Designing a minibinder for nucleoid-associated protein B9S32_16085

Target, nucleoid-associated protein B9S32_16085 from Verrucomicrobiota: MNVMKMMKQAQELQAKAQKLQAELAAREYTAEAAGGMVKAVATGDGTLVSLKLDPSIVKEGEAEMLEDLIVTAVREAVDKGKDEAQKEMGKLTAGLGLPGF

Starting binder: SDEDLTEEQRASLGLAGMLLAEILMDLGADDEEVDAYFDRFSKYLPFTPEIRAEVRREWRRARR

Predicted starting complex, target first:
Amino acid sequence: MNVMKMMKQAQELQAKAQKLQAELAAREYTAEAAGGMVKAVATGDGTLVSLKLDPSIVKEGEAEMLEDLIVTAVREAVDKGKDEAQKEMGKLTAGLGLPGF
Amino acid sequence: SDEDLTEEQRASLGLAGMLLAEILMDLGADDEEVDAYFDRFSKYLPFTPEIRAEVRREWRRARR
């Protein structure tokens, strides 16, 4: 009886952790470069979902600078999401402790 | 640098290259200019001639 209750509670905890991770993976994080002229949005699982450029930053002969700004914004957006997801999952696992009740 | 990028960051930068190509075409960039950006982003995700043609086809389709 107690063993079956503990196994059920462990399954429910695992399901809650999986659901939380899926929700965190779907959250969107924004980062900017060049004073907001480059904006990147990534999900918590690191997928880039949008890129917005102010047309004024798109200049002939400036391809390397634009690339660098895009890399900066994309890296930061991806890192924000992963860092936040790790923090939130860490709180869940630290707060729940041992198998059982 | 490329050595500091995670696999997820590299995949995201590949998608950024596709989105950038669409933005450039919307702004009226010619094929040579768009290909120069495909070349630069090929170090993150290979933009073969077939993929570039597919990006251009999808862009033309979306404009209708």
């Amino acid at each position: 009886m107690n063993v079956m209750k503990m196994m059920k509670q462990a399954q429910e905890l695992q399901a809650k952790a999986q659901k939380l991770q899926a929700e965190l993976a779907a959250r969107e994080y924004t980062a900017e470069a060049a004073g907001g002229m480059v904006k990147a949005v990534a999900t918590g699982d690191g997928t880039l979902v949008s890129l917005k450029l102010d047309p004024s930053i798109v200049k002939e002969g400036e391809a390397e600078m634009l690339e660098d700004l895009i890399v900066t914004a994309v890296r930061e957006a991806v890192d924000k999401g992963k860092d936040e997801a790790q923090k939130e999952m860490g709180k869940l696992t630290a707060g729940l402790g041992l198998p059982g009740f | 640098s490329d050595e500091d990028l995670t696999e997820e960051q590299r995949a995201s930068l590949g998608l950024a290259g596709m989105l950038l190509a669409e933005i450039l075409m919307d702004l009226g960039a010619d094929d040579e200019e768009v290909d120069a950006y495909f070349d630069r982003f090929s170090k993150y995700l290979p933009f073969t001639p077939e993929i570039r043609a597919e990006v251009r086809r999808e862009w033309r389709r979306a404009r209708r």

All structures and binding effects described here are computed predictions rather than measurements.

1. Q9L, in the binder's first helix, ranks worse than the starting design. The mutation trades a polar amide for a hydrophobic side chain, but neither version has a reliable placement on the target, so contacts cannot explain the loss. The start remains the current lead.

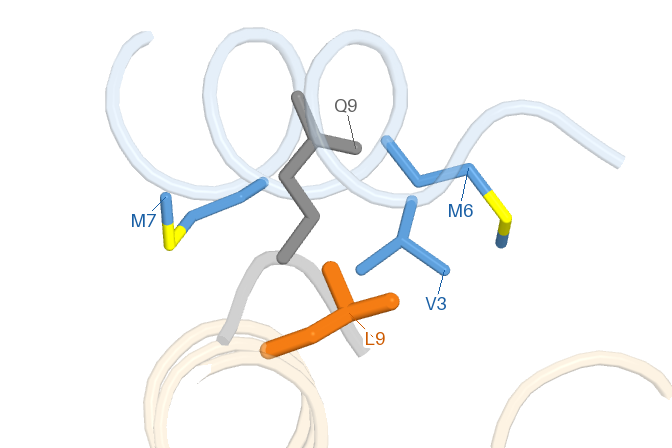
Q9L with target V3, M6 and M7, showing the old side chain in gray (overlaid on the new pose), the new one in orange and target residues in blue. Here and below, any dashes link polar atoms that lie close in one sampled model; the text follows the consensus of the predictions, so the two can differ.

2. E8D, also in helix 1, brings a large predicted gain. The binder now adopts a well-defined pose, with D8 resting against target K82 and forming a salt bridge to it. Both side chains are acidic, so the benefit may come from the shorter aspartate holding its charge in a better spot. This becomes the current lead.

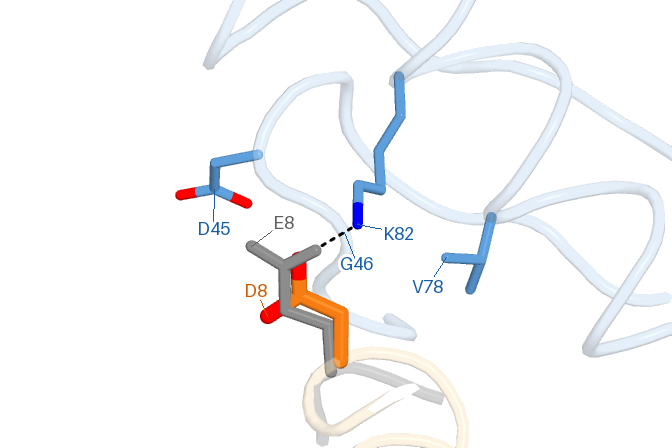
E8D with target D45, G46, V78 and K82.

3. With A16R, predicted binding is much weaker. In the current lead, this helix 1 alanine lightly contacts a hydrophobic patch formed by target L48, L51, I70 and V74. The variant cannot be placed reliably, probably because arginine brings bulk and charge into a tight, nonpolar space.

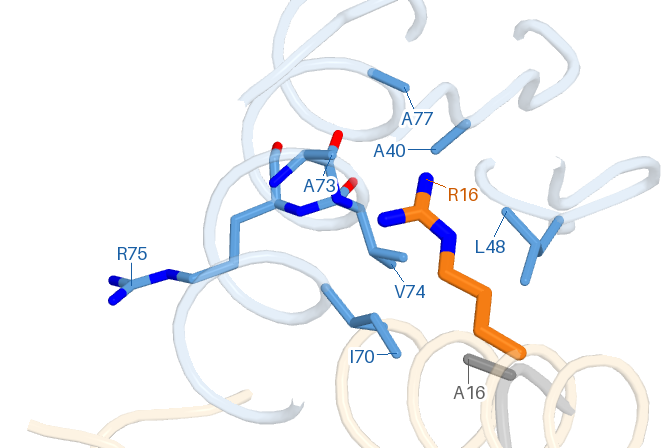
A16R with target residues including L48, I70 and V74.

4. A16N ranks far worse than the current lead and leaves the pose uncertain. Asparagine is neutral and much smaller than arginine, so charge alone cannot explain both results. Even its amide may be too large or too polar beside target L48, L51, I70 and V74. A16 stays.

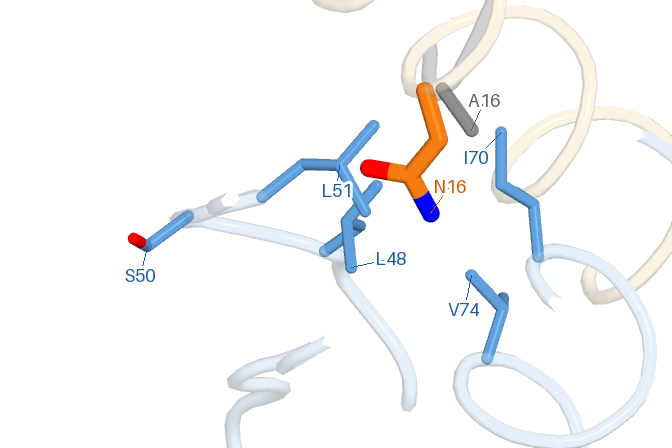
A16N with target L48, S50, L51, I70 and V74.

5. L5G sharply decreases predicted affinity. L5 sits in the loop before helix 1 and leans against target R75, whose long aliphatic stem can suit a leucine. Glycine removes that side chain and loosens the backbone, either of which could explain why the binder no longer settles on the target.

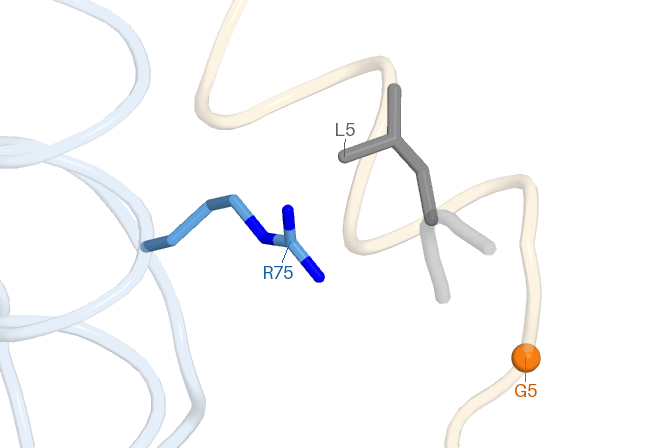
L5G with target R75.

6. R40D, in helix 2, gives a large predicted loss. R40 lies along target A63, E64 and E67 and forms a salt bridge with E67. Aspartate is shorter and would face two target glutamates with a like charge, a plausible reason the variant has no dependable pose.

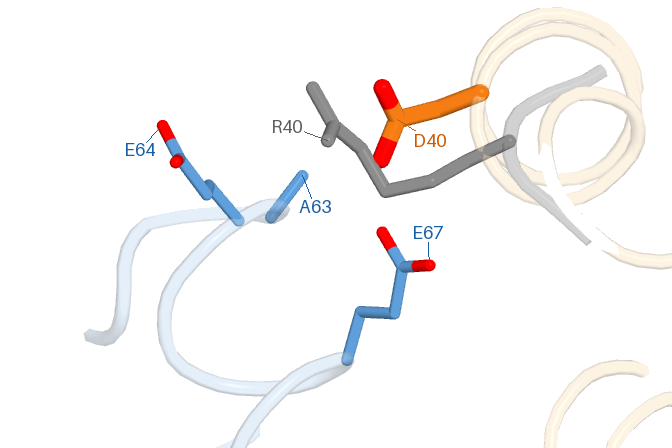
R40D with target A63, E64 and E67.

7. Predicted binding is reduced by D8N. The binder still docks, but the salt bridge to target K82 is gone, and N8 only grazes target D45, G46 and V78. Since asparagine is about the size of aspartate, this step suggests that the negative charge itself matters. The current lead keeps D8.

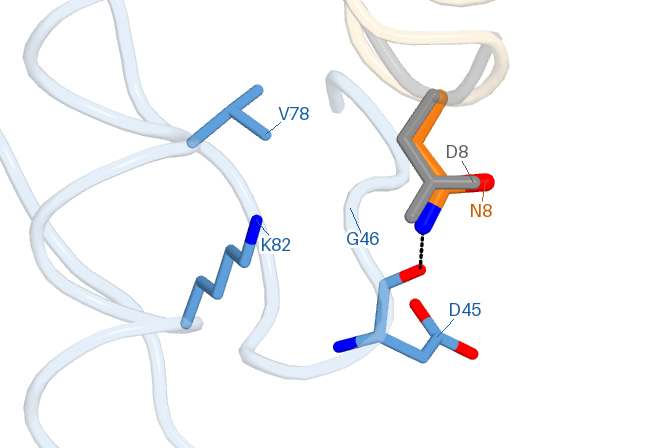
D8N with target D45, G46, V78 and K82.

8. D4W+L15Q+R40G ranks far worse. In the current lead, loop residue D4 brushes target R75, L15 in helix 1 brushes target T47 and L48, and R40 pairs with target E67. The variant has no trustworthy placement. Step 6 makes the missing arginine a suspect, but the three effects cannot be separated.

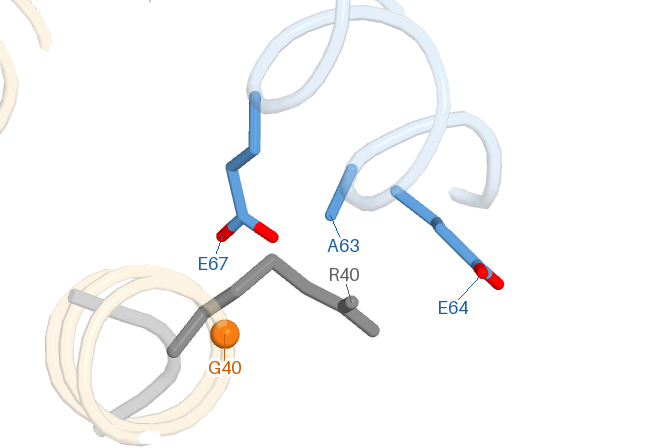
R40G with target A63, E64 and E67.

9. Q9Y+L24A+R40K makes predicted binding much weaker, and the pose becomes unclear. Q9 lies against target R75 and V78 and hydrogen-bonds to target D79, while L24 in helix 1 just reaches target V58. Tyrosine may not fit the glutamine's site, alanine has less reach than leucine, and lysine keeps the charge of R40 without its broad guanidinium group. Any of these could contribute.

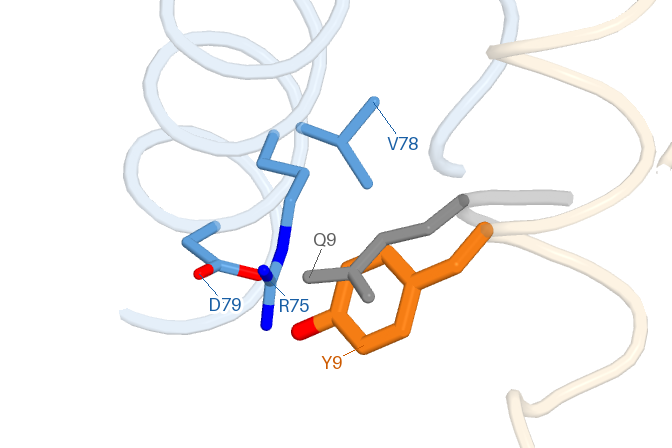
Q9Y with target R75, V78 and D79.

10. L24S produces a large predicted loss. The leucine's only contact is a glancing one with target V58, which hardly explains why the variant fails to dock convincingly. Serine is small, polar and a poorer helix former, so the cost may lie in the binder's own fold.

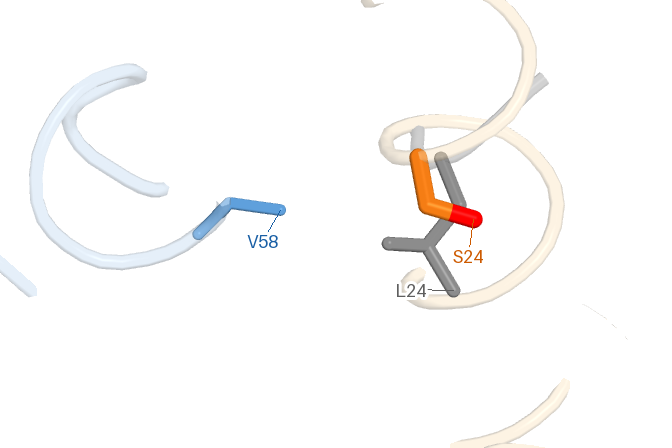
L24S with target V58.

11. With Y44W, predicted affinity decreases steeply. Y44, in helix 2, hydrogen-bonds to target E67, whereas the tryptophan variant has no settled position. The larger indole lacks the tyrosine hydroxyl and probably cannot offer that glutamate a donor in the same place.

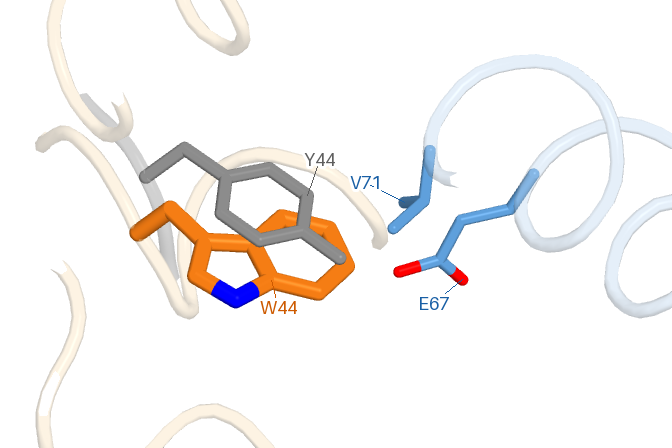
Y44W with target E67 and V71.

12. With L19K, predicted affinity increases steeply. In helix 1, L19 contacts target S50 and L51, while K19 runs along target L48, V49, S50 and L51, a stretch that is mostly strand. No salt bridge appears, so lysine's longer, flexible chain may simply cover this surface better. K19 joins D8 in the current lead.

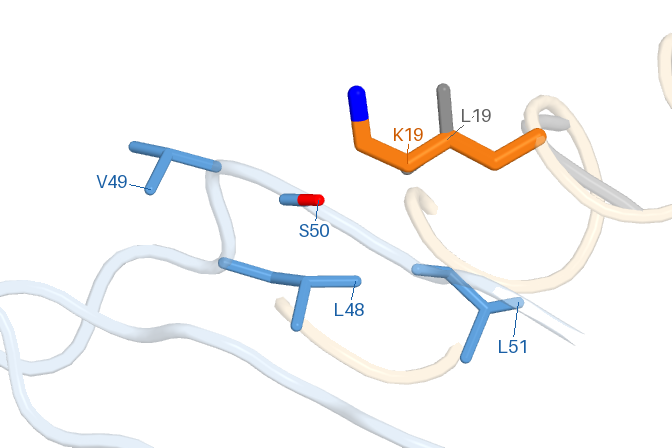
L19K with target L48, V49, S50 and L51.

13. D8K+S12G+F41L ranks far worse and yields no reliable complex. In the current lead, D8 pairs with target K82, S12 in helix 1 hydrogen-bonds to the backbone of target G46 and L48, and F41 in helix 2 presses against target E67 and I70. Charge repulsion, a more flexible helix and a lost aromatic ring are all possible causes, and none is isolated.

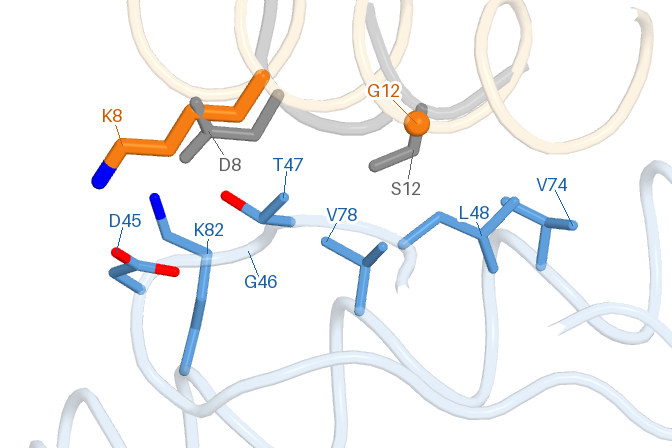
S12G and D8K with target residues including G46, L48 and K82.

14. Predicted binding is greatly reduced by I23Q. This helix 1 isoleucine nestles against L51 and L53 on the target's strand. A polar amide is likely a poor partner for two leucines, and the variant's position on the target is unresolved.

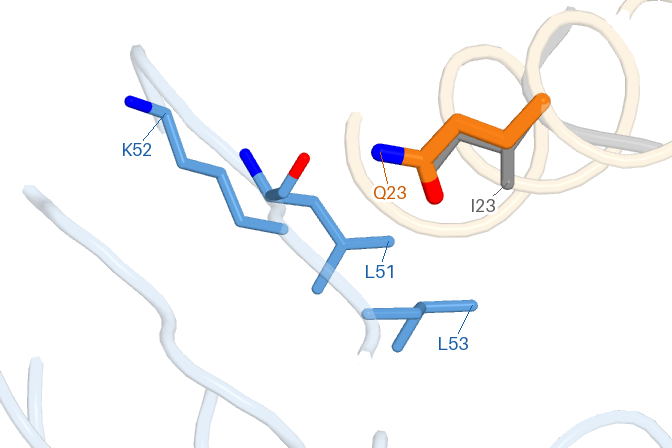
I23Q with target L51, K52 and L53.

15. Predicted binding is improved by S12A+L45K+F47L. A12 gives up the serine's hydrogen bonds for light contact with target G46, L48, V74 and V78. Binder loop positions 45 and 47 make no consistent target contact before or after, though nearby Y44 gains packing against target V71. Alanine may suit the helix and its nonpolar surroundings, or the loop changes may help seat Y44. No single mutation can take the credit, and all three enter the current lead.

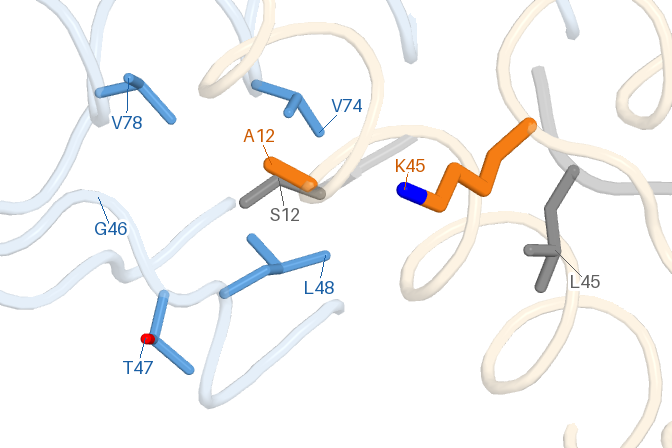
S12A and L45K with target G46, T47, L48, V74 and V78.

16. L5K+A16V+L24I results in a large predicted loss, with no credible docking. Lysine would put a positive charge beside target R75, valine would add branched bulk at the patch around target L48 and V74, and isoleucine reshapes the side chain near target V58. Crowding at position 16 would fit steps 3 and 4, although valine is not tested alone.

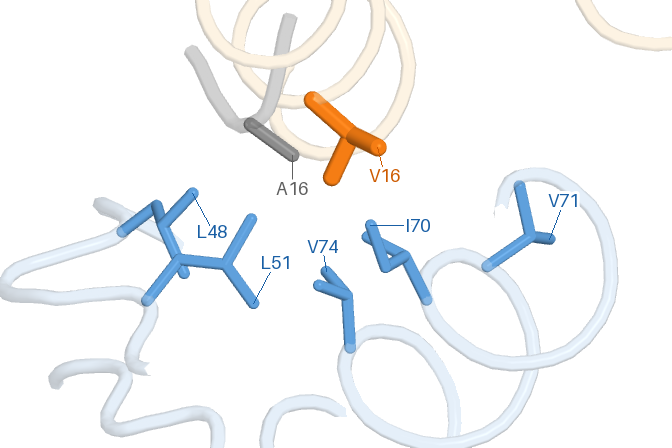
A16V with target L48, L51, I70, V71 and V74.

17. L15M leaves predicted binding essentially unchanged. Both side chains rest on target L48, suggesting that either medium-sized hydrophobic residue can serve here. The current lead keeps L15.

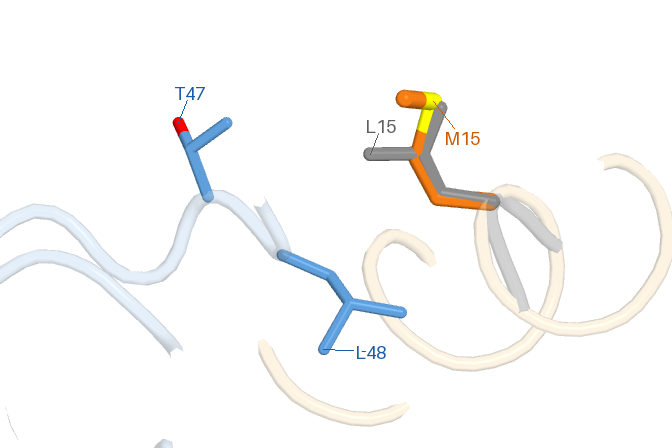
L15M with target T47 and L48.

18. D8S+Q9N+Y44G ranks far worse. Serine cannot form the salt bridge with target K82, asparagine may fall short of target D79, and glycine removes the side chain that meets target E67 and V71. The pose becomes uncertain, perhaps because both helices lose contacts at once, but each mutation's share is unknown.

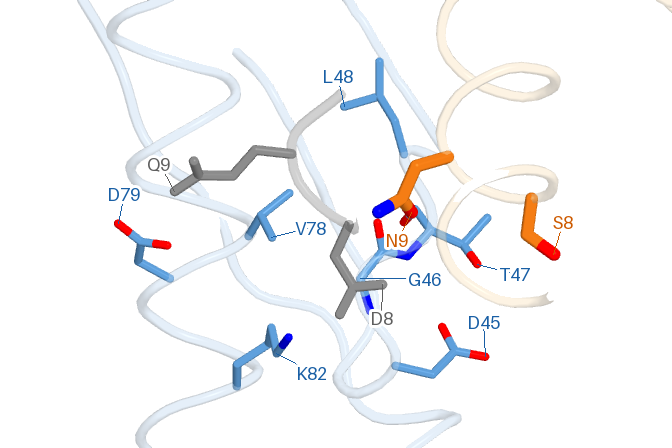
Q9N and D8S with target residues including V78, D79 and K82.

The best design is the one from step 15, carrying E8D+S12A+L19K+L45K+F47L. It ranks far better than the start and has a confidently predicted interface.

Final binder: SDEDLTEDQRAALGLAGMKLAEILMDLGADDEEVDAYFDRFSKYKPLTPEIRAEVRREWRRARR

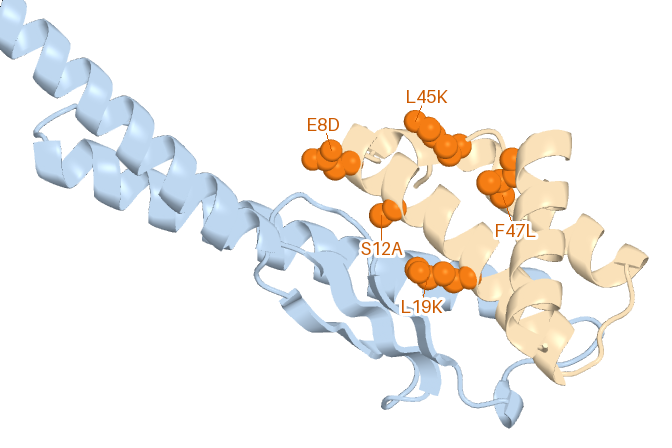
The final complex, with the target in pale blue, the binder in pale orange and side chains that differ from the start as orange spheres.

The predictions favor a binder with a hydrophobic center and matched charges at its edges. On helix 1, L13 meets target V71 and V74, L20 meets target I70, and L27 meets target P55 and V58, though none of these was varied. Position 23 favors a hydrophobic residue against target L51 and L53, and position 15 accepts leucine or methionine against target L48. Position 16 favors a small alanine, position 12 accommodates one, and lysine suits the target strand opposite position 19.

At one edge, the favored residues are aspartate at 8 for target K82, glutamine at 9 for target D79, and leucine at 5 for target R75. At the other, helix 2 surrounds target E67 with positive charges from R40 and K43 and a hydrogen bond from Y44, while binder Y37 and F41 add aromatic packing.

The predictions argue against larger polar residues at binder position 16, a polar residue at 23, loss of the negative charge at 8, an acid at 40, tryptophan at 44 and glycine at 5. They also favor keeping L24, despite how little of the target it touches.